# Nanobody design against a bacteriophage CI repressor helix-turn-helix domain-containing protein from Parapedobacter

Target sequence: MQNDKGVEINQRFFYALDKLVSEGSLKSARAFCMENDYLVTNLSRLRKEPSREFPLHLLEALVKDYGVSGDWLLTGKGHIIKKSLYM

Starting nanobody, numbered sequentially along the chain: EVQLVESGGGLVQAGDSLRLSCTASGRTSNLYYVAWFRQAPGKEREFVSVIRLFSGKTDYADSVRGRFSISADSAKNTVYLQMNSLKPEDTAVYYCAVTNIGDKPYARIEGSYQHWGQGTQVTVSS

Modelled complex:
Amino acid sequence: MQNDKGVEINQRFFYALDKLVSEGSLKSARAFCMENDYLVTNLSRLRKEPSREFPLHLLEALVKDYGVSGDWLLTGKGHIIKKSLYM
Amino acid sequence: EVQLVESGGGLVQAGDSLRLSCTASGRTSNLYYVAWFRQAPGKEREFVSVIRLFSGKTDYADSVRGRFSISADSAKNTVYLQMNSLKPEDTAVYYCAVTNIGDKPYARIEGSYQHWGQGTQVTVSS
Repeated sequence: MQNDKGVEINQRFFYALDKLVSEGSLKSARAFCMENDYLVTNLSRLRKEPSREFPLHLLEALVKDYGVSGDWLLTGKGHIIKKSLYM
Repeated sequence: EVQLVESGGGLVQAGDSLRLSCTASGRTSNLYYVAWFRQAPGKEREFVSVIRLFSGKTDYADSVRGRFSISADSAKNTVYLQMNSLKPEDTAVYYCAVTNIGDKPYARIEGSYQHWGQGTQVTVSS
């Protein structure tokens, strides 16, 4: 069971995931699950029940593969997406 | 919008090396992949190599694996293709391209790339 801080991180994860999908950087939440060996039904459960323990590898995937700021994910501070390093 | 300029092409002999450069300018936010494609006369453009910008992970077409190496220099907004042990079959126009599509299965797919350079000719003689 996650405390209030864990619930906030869960909520920021989904905010970032939905933003990536809306911008076209990611085709769908299903595509994200397939890339990360995770069931779509389990992701739906995490969205609906944010007190569930969040799998760390999904957080890592947003940061490492999609450039979401780890500081923003963990604390809510700063920009949601890191600046591109290959501009 | 982003603009890409390739350089480093030329005429070389089999067994030689060349390094191609792809320098990006303009709007570069939300870019996920930089790839090299090539097109030989009378053939379709084919995938050569790709680098994922946030992770640095690379991939290669089987025909160039072990001979070509892709790398990036973020300070110069430049991606390189080091081409070693060149063969006449490597003769082509080489293009760099970028995409804002981050889905991993799309990294090798020509149609997923929105911005392309003008190309640089590489000619490898016997």

All structures and binding outcomes here are computed predictions, not measurements.

## Design 1: serine 29 to histidine, serine 55 to isoleucine

In the nanobody's CDR1 loop, Ser29 grazed the target's Ser84, while Ser55 in CDR2 rested against the target's Lys64. With both replaced, the design was predicted to bind far worse than the starting nanobody and had no reliable bound position. A bulky, branched isoleucine may have fitted poorly beside Lys64, but the histidine could equally have been responsible.

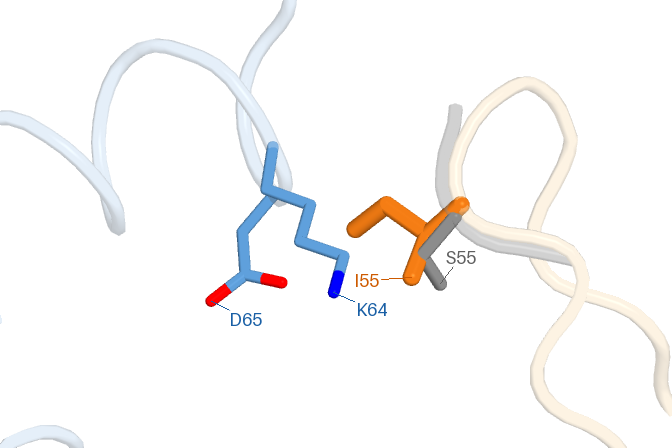
Serine 55 to isoleucine, overlaid on the earlier pose near target Lys64 and Asp65, with the old side chain gray, the new one orange and target residues blue. Here and below, any dashes link polar atoms that lie close in one sampled model; the text goes by what most predictions agree on, which may be fewer bonds.

## Design 2: serine 29 to aspartate, leucine 31 to threonine

Both changes lay in CDR1, where Ser29 lightly touched the target's Ser84 and Leu31 had no lasting contact. Predicted affinity rose over the starting nanobody, making this the best design so far, and both changes were carried forward.

Asp29 made no consistent contact, but the backbone of Thr31 hydrogen-bonded to the target's Ser84. The nanobody's Arg27 now met target Met87, Thr28 formed a backbone hydrogen bond with target Tyr86, and Arg52 gained a salt bridge to target Glu35. In exchange, Arg52 lost its bond to the backbone of target Asp65, and Leu53 and Ser74 left target Tyr86 and Leu85, respectively. CDR1 may have settled better against the target's C-terminal tail, though neither change could be credited alone.

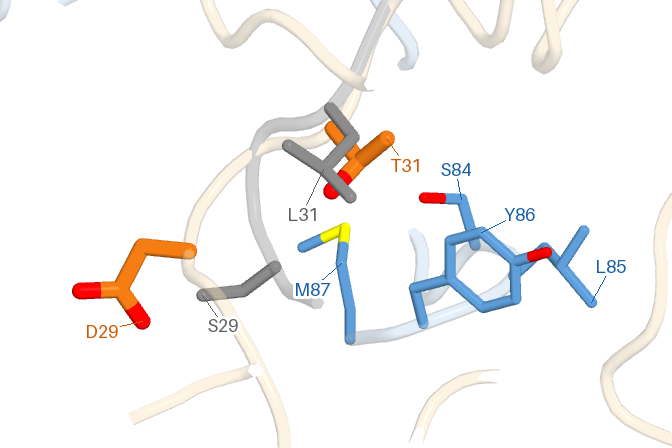
Leucine 31 to threonine and serine 29 to aspartate, with target Ser84, Leu85, Tyr86 and Met87.

## Design 3: threonine 28 to valine, arginine 52 to alanine

Thr28 in CDR1 shared a backbone hydrogen bond with the target's Tyr86. Arg52 in CDR2 formed salt bridges with the target's Glu35 and Asp65 and lay against the latter. The variant greatly underperformed the best design so far in silico, and its placement was uncertain. Alanine cannot pair with acidic residues, which offered a likely explanation, although the valine may also have contributed.

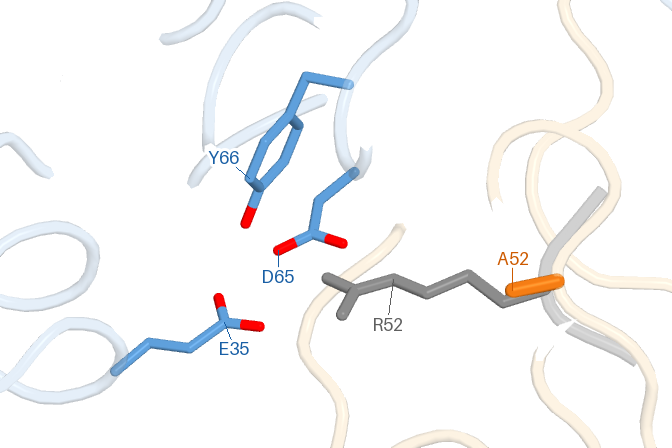
Arginine 52 to alanine, overlaid on the earlier pose near target Glu35, Asp65 and Tyr66.

## Design 4: aspartate 103 to glutamate

Asp103 in CDR3 nestled against the target's Leu26 and Lys27 and hydrogen-bonded to the Lys27 backbone. With glutamate there, the nanobody was far less likely to bind, by the model, than the best design so far. No dependable complex emerged. Since the charge was unchanged, the extra methylene group may have been awkward against this target loop.

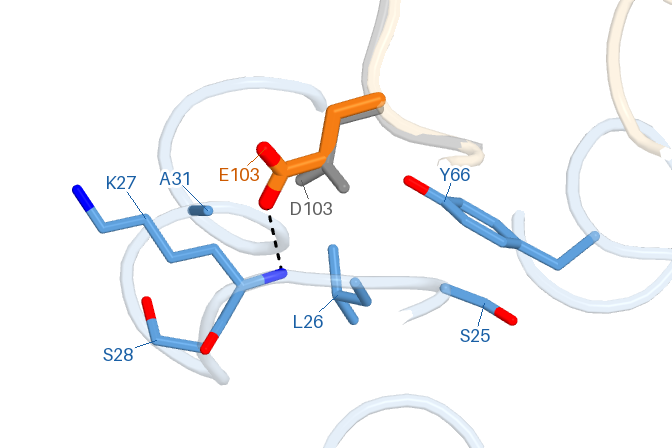
Aspartate 103 to glutamate, beside target Ser25, Leu26 and Lys27.

## Design 5: isoleucine 101 to threonine

Ile101 in CDR3 only brushed the target's Gly24 and Ser25. Predicted affinity nevertheless fell far below that of the best design so far, and the model could not place the nanobody with confidence. Such faint contacts did not explain the loss. Isoleucine may have helped shape its own loop.

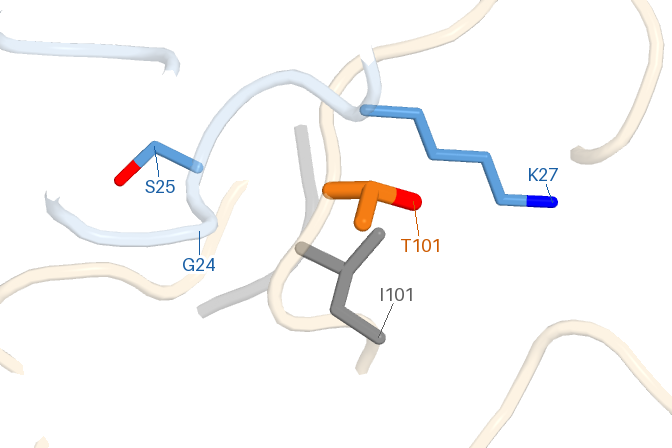
Isoleucine 101 to threonine, near target Gly24, Ser25 and Lys27.

## Design 6: arginine 52 to tyrosine, lysine 104 to valine

Arg52 paired with the target's Glu35 and Asp65, while Lys104 in CDR3 just reached Glu35. This design was predicted to bind much worse than the best design so far, with no trustworthy pose. Removing positive charge opposite an acidic patch probably hurt, but the effects of the two changes could not be separated.

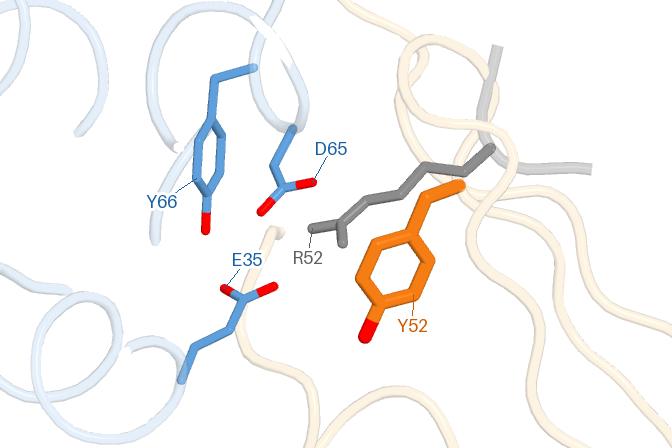
Arginine 52 to tyrosine, facing target Glu35, Asp65 and Tyr66.

## Design 7: isoleucine 101 to phenylalanine

Here an aromatic ring replaced the isoleucine that skimmed the target's Gly24 and Ser25. The variant fell far short of the best design so far in silico and found no convincing position on the target. Since both polar threonine and hydrophobic phenylalanine fared poorly, isoleucine's particular shape may have mattered.

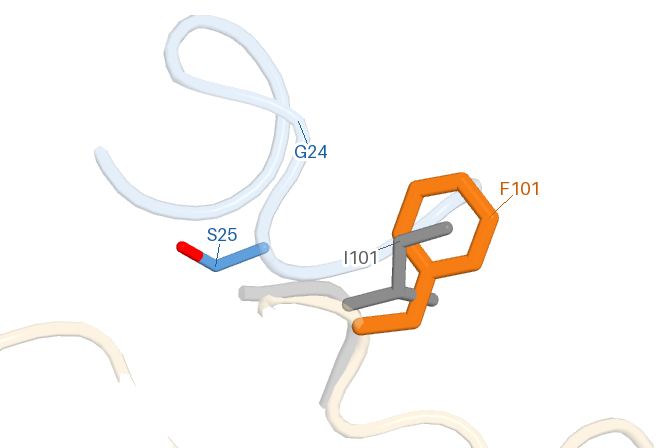
Isoleucine 101 to phenylalanine, near target Gly24 and Ser25.

## Design 8: arginine 27 to serine, serine 55 to arginine

Arg27 in CDR1 lay against the target's Met87 and hydrogen-bonded to its backbone. Ser55 touched the target's Lys64, and their backbones were hydrogen-bonded. By the model, binding became much less likely than for the best design so far, and the pose was unresolved. Serine may have been too short to reach Met87, or arginine too large and too positive beside Lys64.

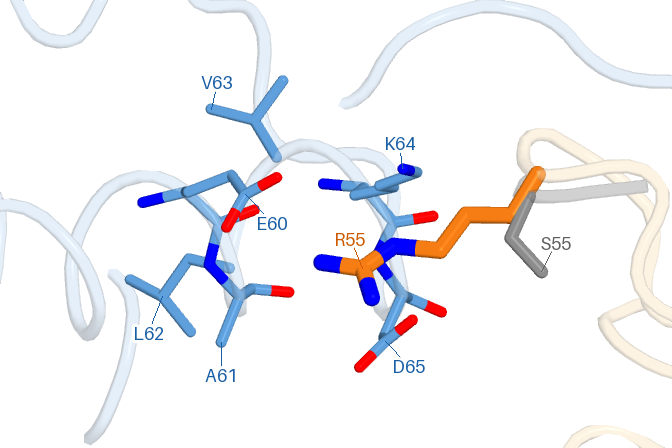
Serine 55 to arginine, overlaid on the earlier pose near target Val63, Lys64 and Asp65.

## Design 9: arginine 52 to valine

This change alone removed the arginine that bridged to the target's Glu35 and Asp65. Predicted affinity dropped sharply from the best design so far, leaving no reliable complex. That isolated position 52 as important. Alanine, tyrosine and valine differ in size but all lack a positive charge, suggesting that the acidic patch needed a basic partner.

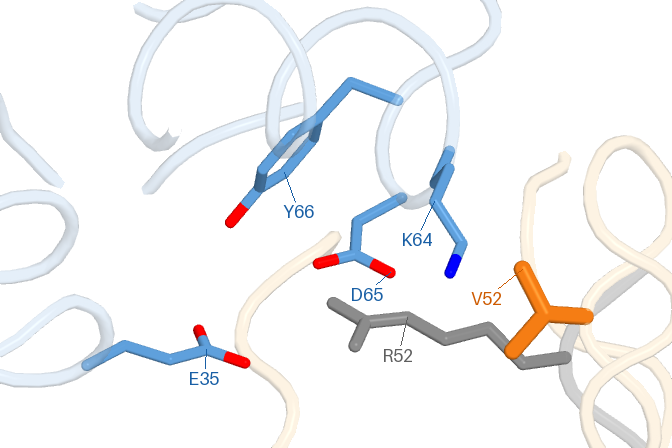
Arginine 52 to valine, facing target Glu35, Lys64, Asp65 and Tyr66.

## Design 10: phenylalanine 54 to arginine

Phe54 in CDR2 sat against the target's Tyr66, Gly67, Lys82 and Ser84. The arginine variant was predicted to bind far worse than the best design so far and could not be positioned reliably. A flexible, charged chain was probably a poor substitute for a flat ring, especially near the positive Lys82.

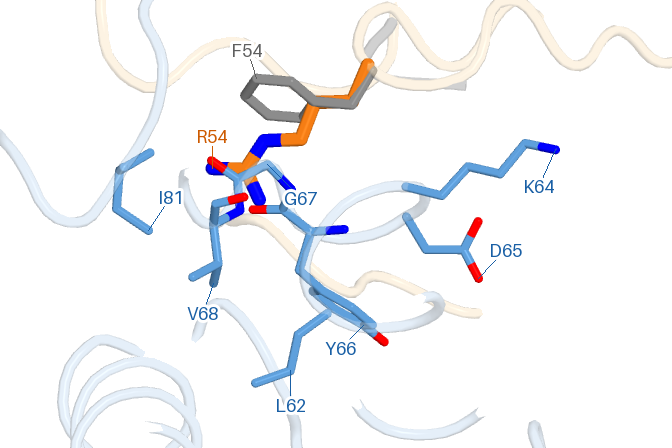
Phenylalanine 54 to arginine, overlaid on the earlier pose near target Asp65, Tyr66, Gly67 and Ile81.

## Design 11: phenylalanine 54 to tyrosine

This change added a hydroxyl to the ring that lay against the target's Tyr66, Gly67, Lys82 and Ser84. It outperformed the best design so far in silico and was carried forward.

Tyr54 kept those contacts and added a hydrogen bond to the backbone of target Lys82. Elsewhere, the nanobody's Thr28 gained packing against target Tyr86, while framework Val79 lost a backbone hydrogen bond to it. The gain plausibly came from preserving the ring's fit while giving a target backbone group a polar partner.

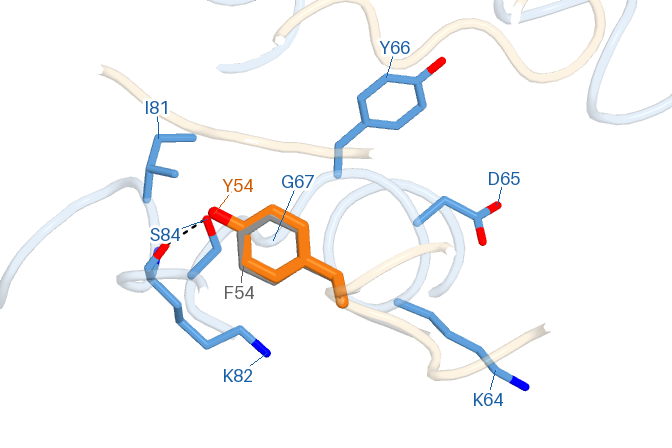
Phenylalanine 54 to tyrosine, among target Tyr66, Gly67, Lys82 and Ser84.

## Design 12: asparagine 100 to threonine, aspartate 103 to glutamate

In CDR3, Asn100 lightly touched the target's Gly24 and Ser25. Asp103 still held target Leu26 and Lys27, now close to the like-charged Glu35. Against the best design so far, predicted affinity fell steeply, and no clear pose appeared. Glutamate had already fared badly alone, so little could be learned about the threonine.

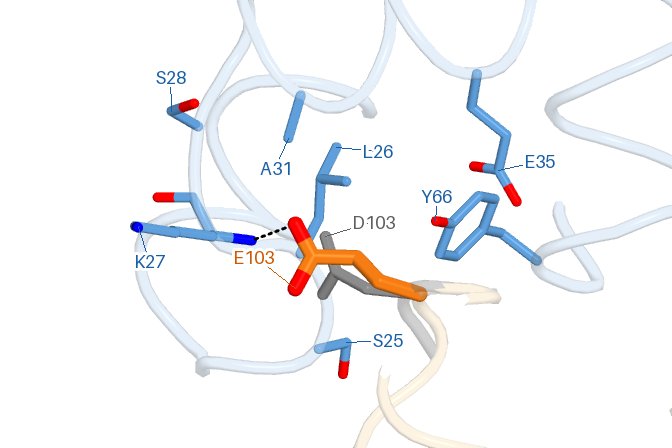
Aspartate 103 to glutamate, with target Leu26, Lys27 and Glu35.

## Design 13: aspartate 103 to glutamate, glutamate 110 to proline

Asp103 bonded to the backbone of the target's Lys27, whereas Glu110, farther along CDR3, had no persistent target contact. The pair underperformed the best design so far by a wide margin in silico, without a settled binding position. Proline might have distorted the loop, but the glutamate at 103 could have been enough.

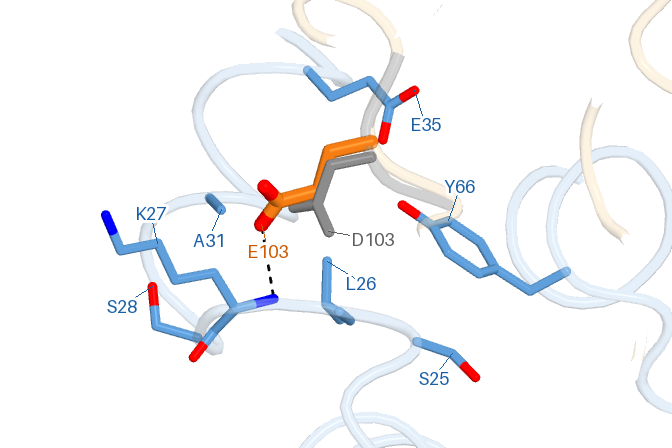
Aspartate 103 to glutamate, near target Ser25, Leu26, Lys27 and Glu35.

## Design 14: leucine 53 to arginine, aspartate 103 to valine

Leu53 in CDR2 made a hydrophobic contact with the target's Leu85, and Asp103 lay on target Leu26 and Lys27. The model rated this design far less likely to bind than the best design so far and gave no credible pose. Valine removed a charge near target Glu35, but its side chain cannot hydrogen-bond, and arginine put a charge beside a nonpolar residue. Either could have caused the loss.

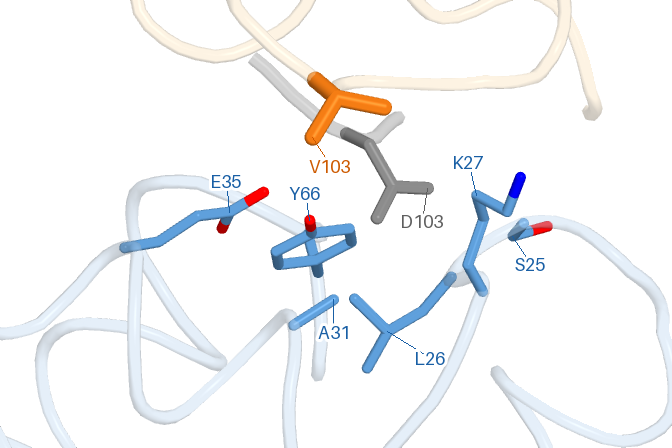
Aspartate 103 to valine, overlaid on the earlier pose near target Leu26, Lys27 and Glu35.

## Design 15: leucine 53 to phenylalanine, lysine 104 to serine

Leu53 touched the target's Leu85. Lys104 by now lay along target Glu35 and Asp65, with a backbone hydrogen bond to the former and a salt bridge to the latter. The variant was predicted to bind much worse than the best design so far, and its pose was doubtful. Serine could not keep the salt bridge, a plausible cause, though the bulkier phenylalanine was not tested separately.

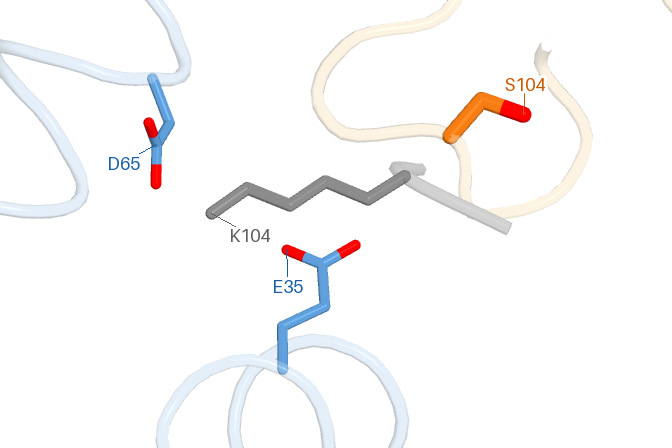
Lysine 104 to serine, overlaid on the earlier pose near target Glu35 and Asp65.

## Design 16: aspartate 103 to glutamate

This change was now made alone in the design carrying Tyr54, where Asp103 contacted the target's Leu26 and Lys27 near Glu35. Predicted affinity fell far below that of the best design so far.

This time a pose was obtained, and Glu103 kept both the packing and the bond to the Lys27 backbone. However, the nanobody's Tyr106 left target Lys27, and Thr31 traded its bond to target Ser84 for contact with Tyr86. Tyr54 gained a hydrogen bond to target Ser84, and Ser74 touched target Leu85. The longer side chain may have shifted the whole fit, although these exchanges did not clearly explain so large a drop.

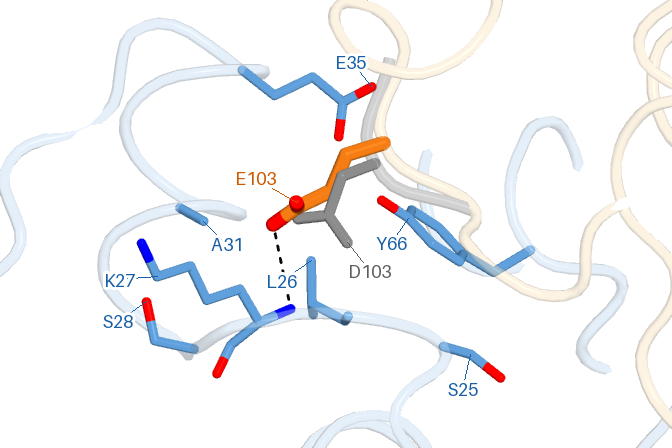
Aspartate 103 to glutamate, alongside target Leu26, Lys27, Ala31 and Glu35.

## Design 17: proline 105 to alanine

Pro105 in CDR3 made only glancing contact with the target's Glu35. The alanine variant was more likely to bind, by the model, than the best design so far, and the change was kept.

Ala105 had no stable target contact, and the nanobody's Tyr32 lost its hydrogen bond to the backbone of target Tyr66. The contacts therefore did not explain the gain. Removing proline's ring may have let neighboring Asp103 and Lys104 sit more comfortably.

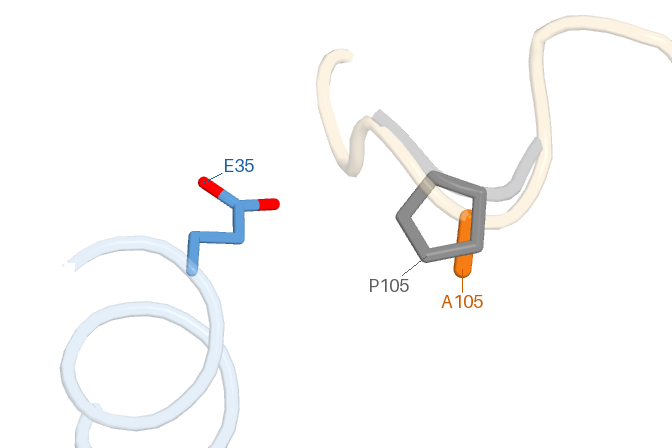
Proline 105 to alanine, near target Glu35.

## The final design

Design 17 was the best overall. It combined serine 29 to aspartate, leucine 31 to threonine, phenylalanine 54 to tyrosine and proline 105 to alanine. It had a confidently modelled interface and was predicted to bind far better than the starting nanobody.

Final sequence: EVQLVESGGGLVQAGDSLRLSCTASGRTDNTYYVAWFRQAPGKEREFVSVIRLYSGKTDYADSVRGRFSISADSAKNTVYLQMNSLKPEDTAVYYCAVTNIGDKAYARIEGSYQHWGQGTQVTVSS

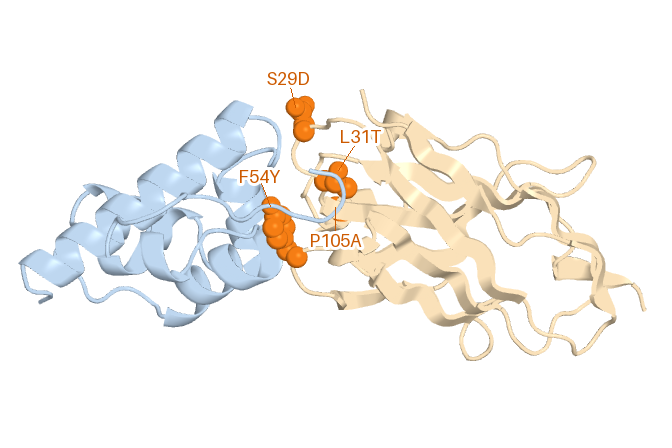
The whole final complex, with the target pale blue, the nanobody pale orange and side chains that differ from the start as orange spheres.

## What this target wants from a binder

The predictions favored long, positive side chains at nanobody positions 52 and 104, facing the target's Glu35 and Asp65. In the final model, Arg52 bonded to the Asp65 backbone and Lys104 formed the salt bridge. Position 54 favored an aromatic ring against target Tyr66 and Gly67, preferably tyrosine, which also bonded to the Lys82 backbone.

At the target's Ser25 to Lys27 loop, the modelled grip came from the backbone of Gly102, the short acidic Asp103 and the ring of Tyr106. Within CDR3, isoleucine was preferred at 101, and alanine over proline at 105.

The target's tail supplied the other main surface. Its Tyr86 lay among the nanobody's Ala24, Thr28, Thr31, Val34, Asn77 and Val98, while Leu53 met target Leu85, and Asn30 and Thr31 bonded to target Ser84. Asp29 and Thr31 were favored as a pair.

The predictions argued against removing the charge at 52, putting arginine at 54, lengthening Asp103 or swapping Ile101 for threonine or phenylalanine. Larger residues at 53 or 55 and uncharged ones at 104 also looked unfavorable, but were tested only alongside other changes.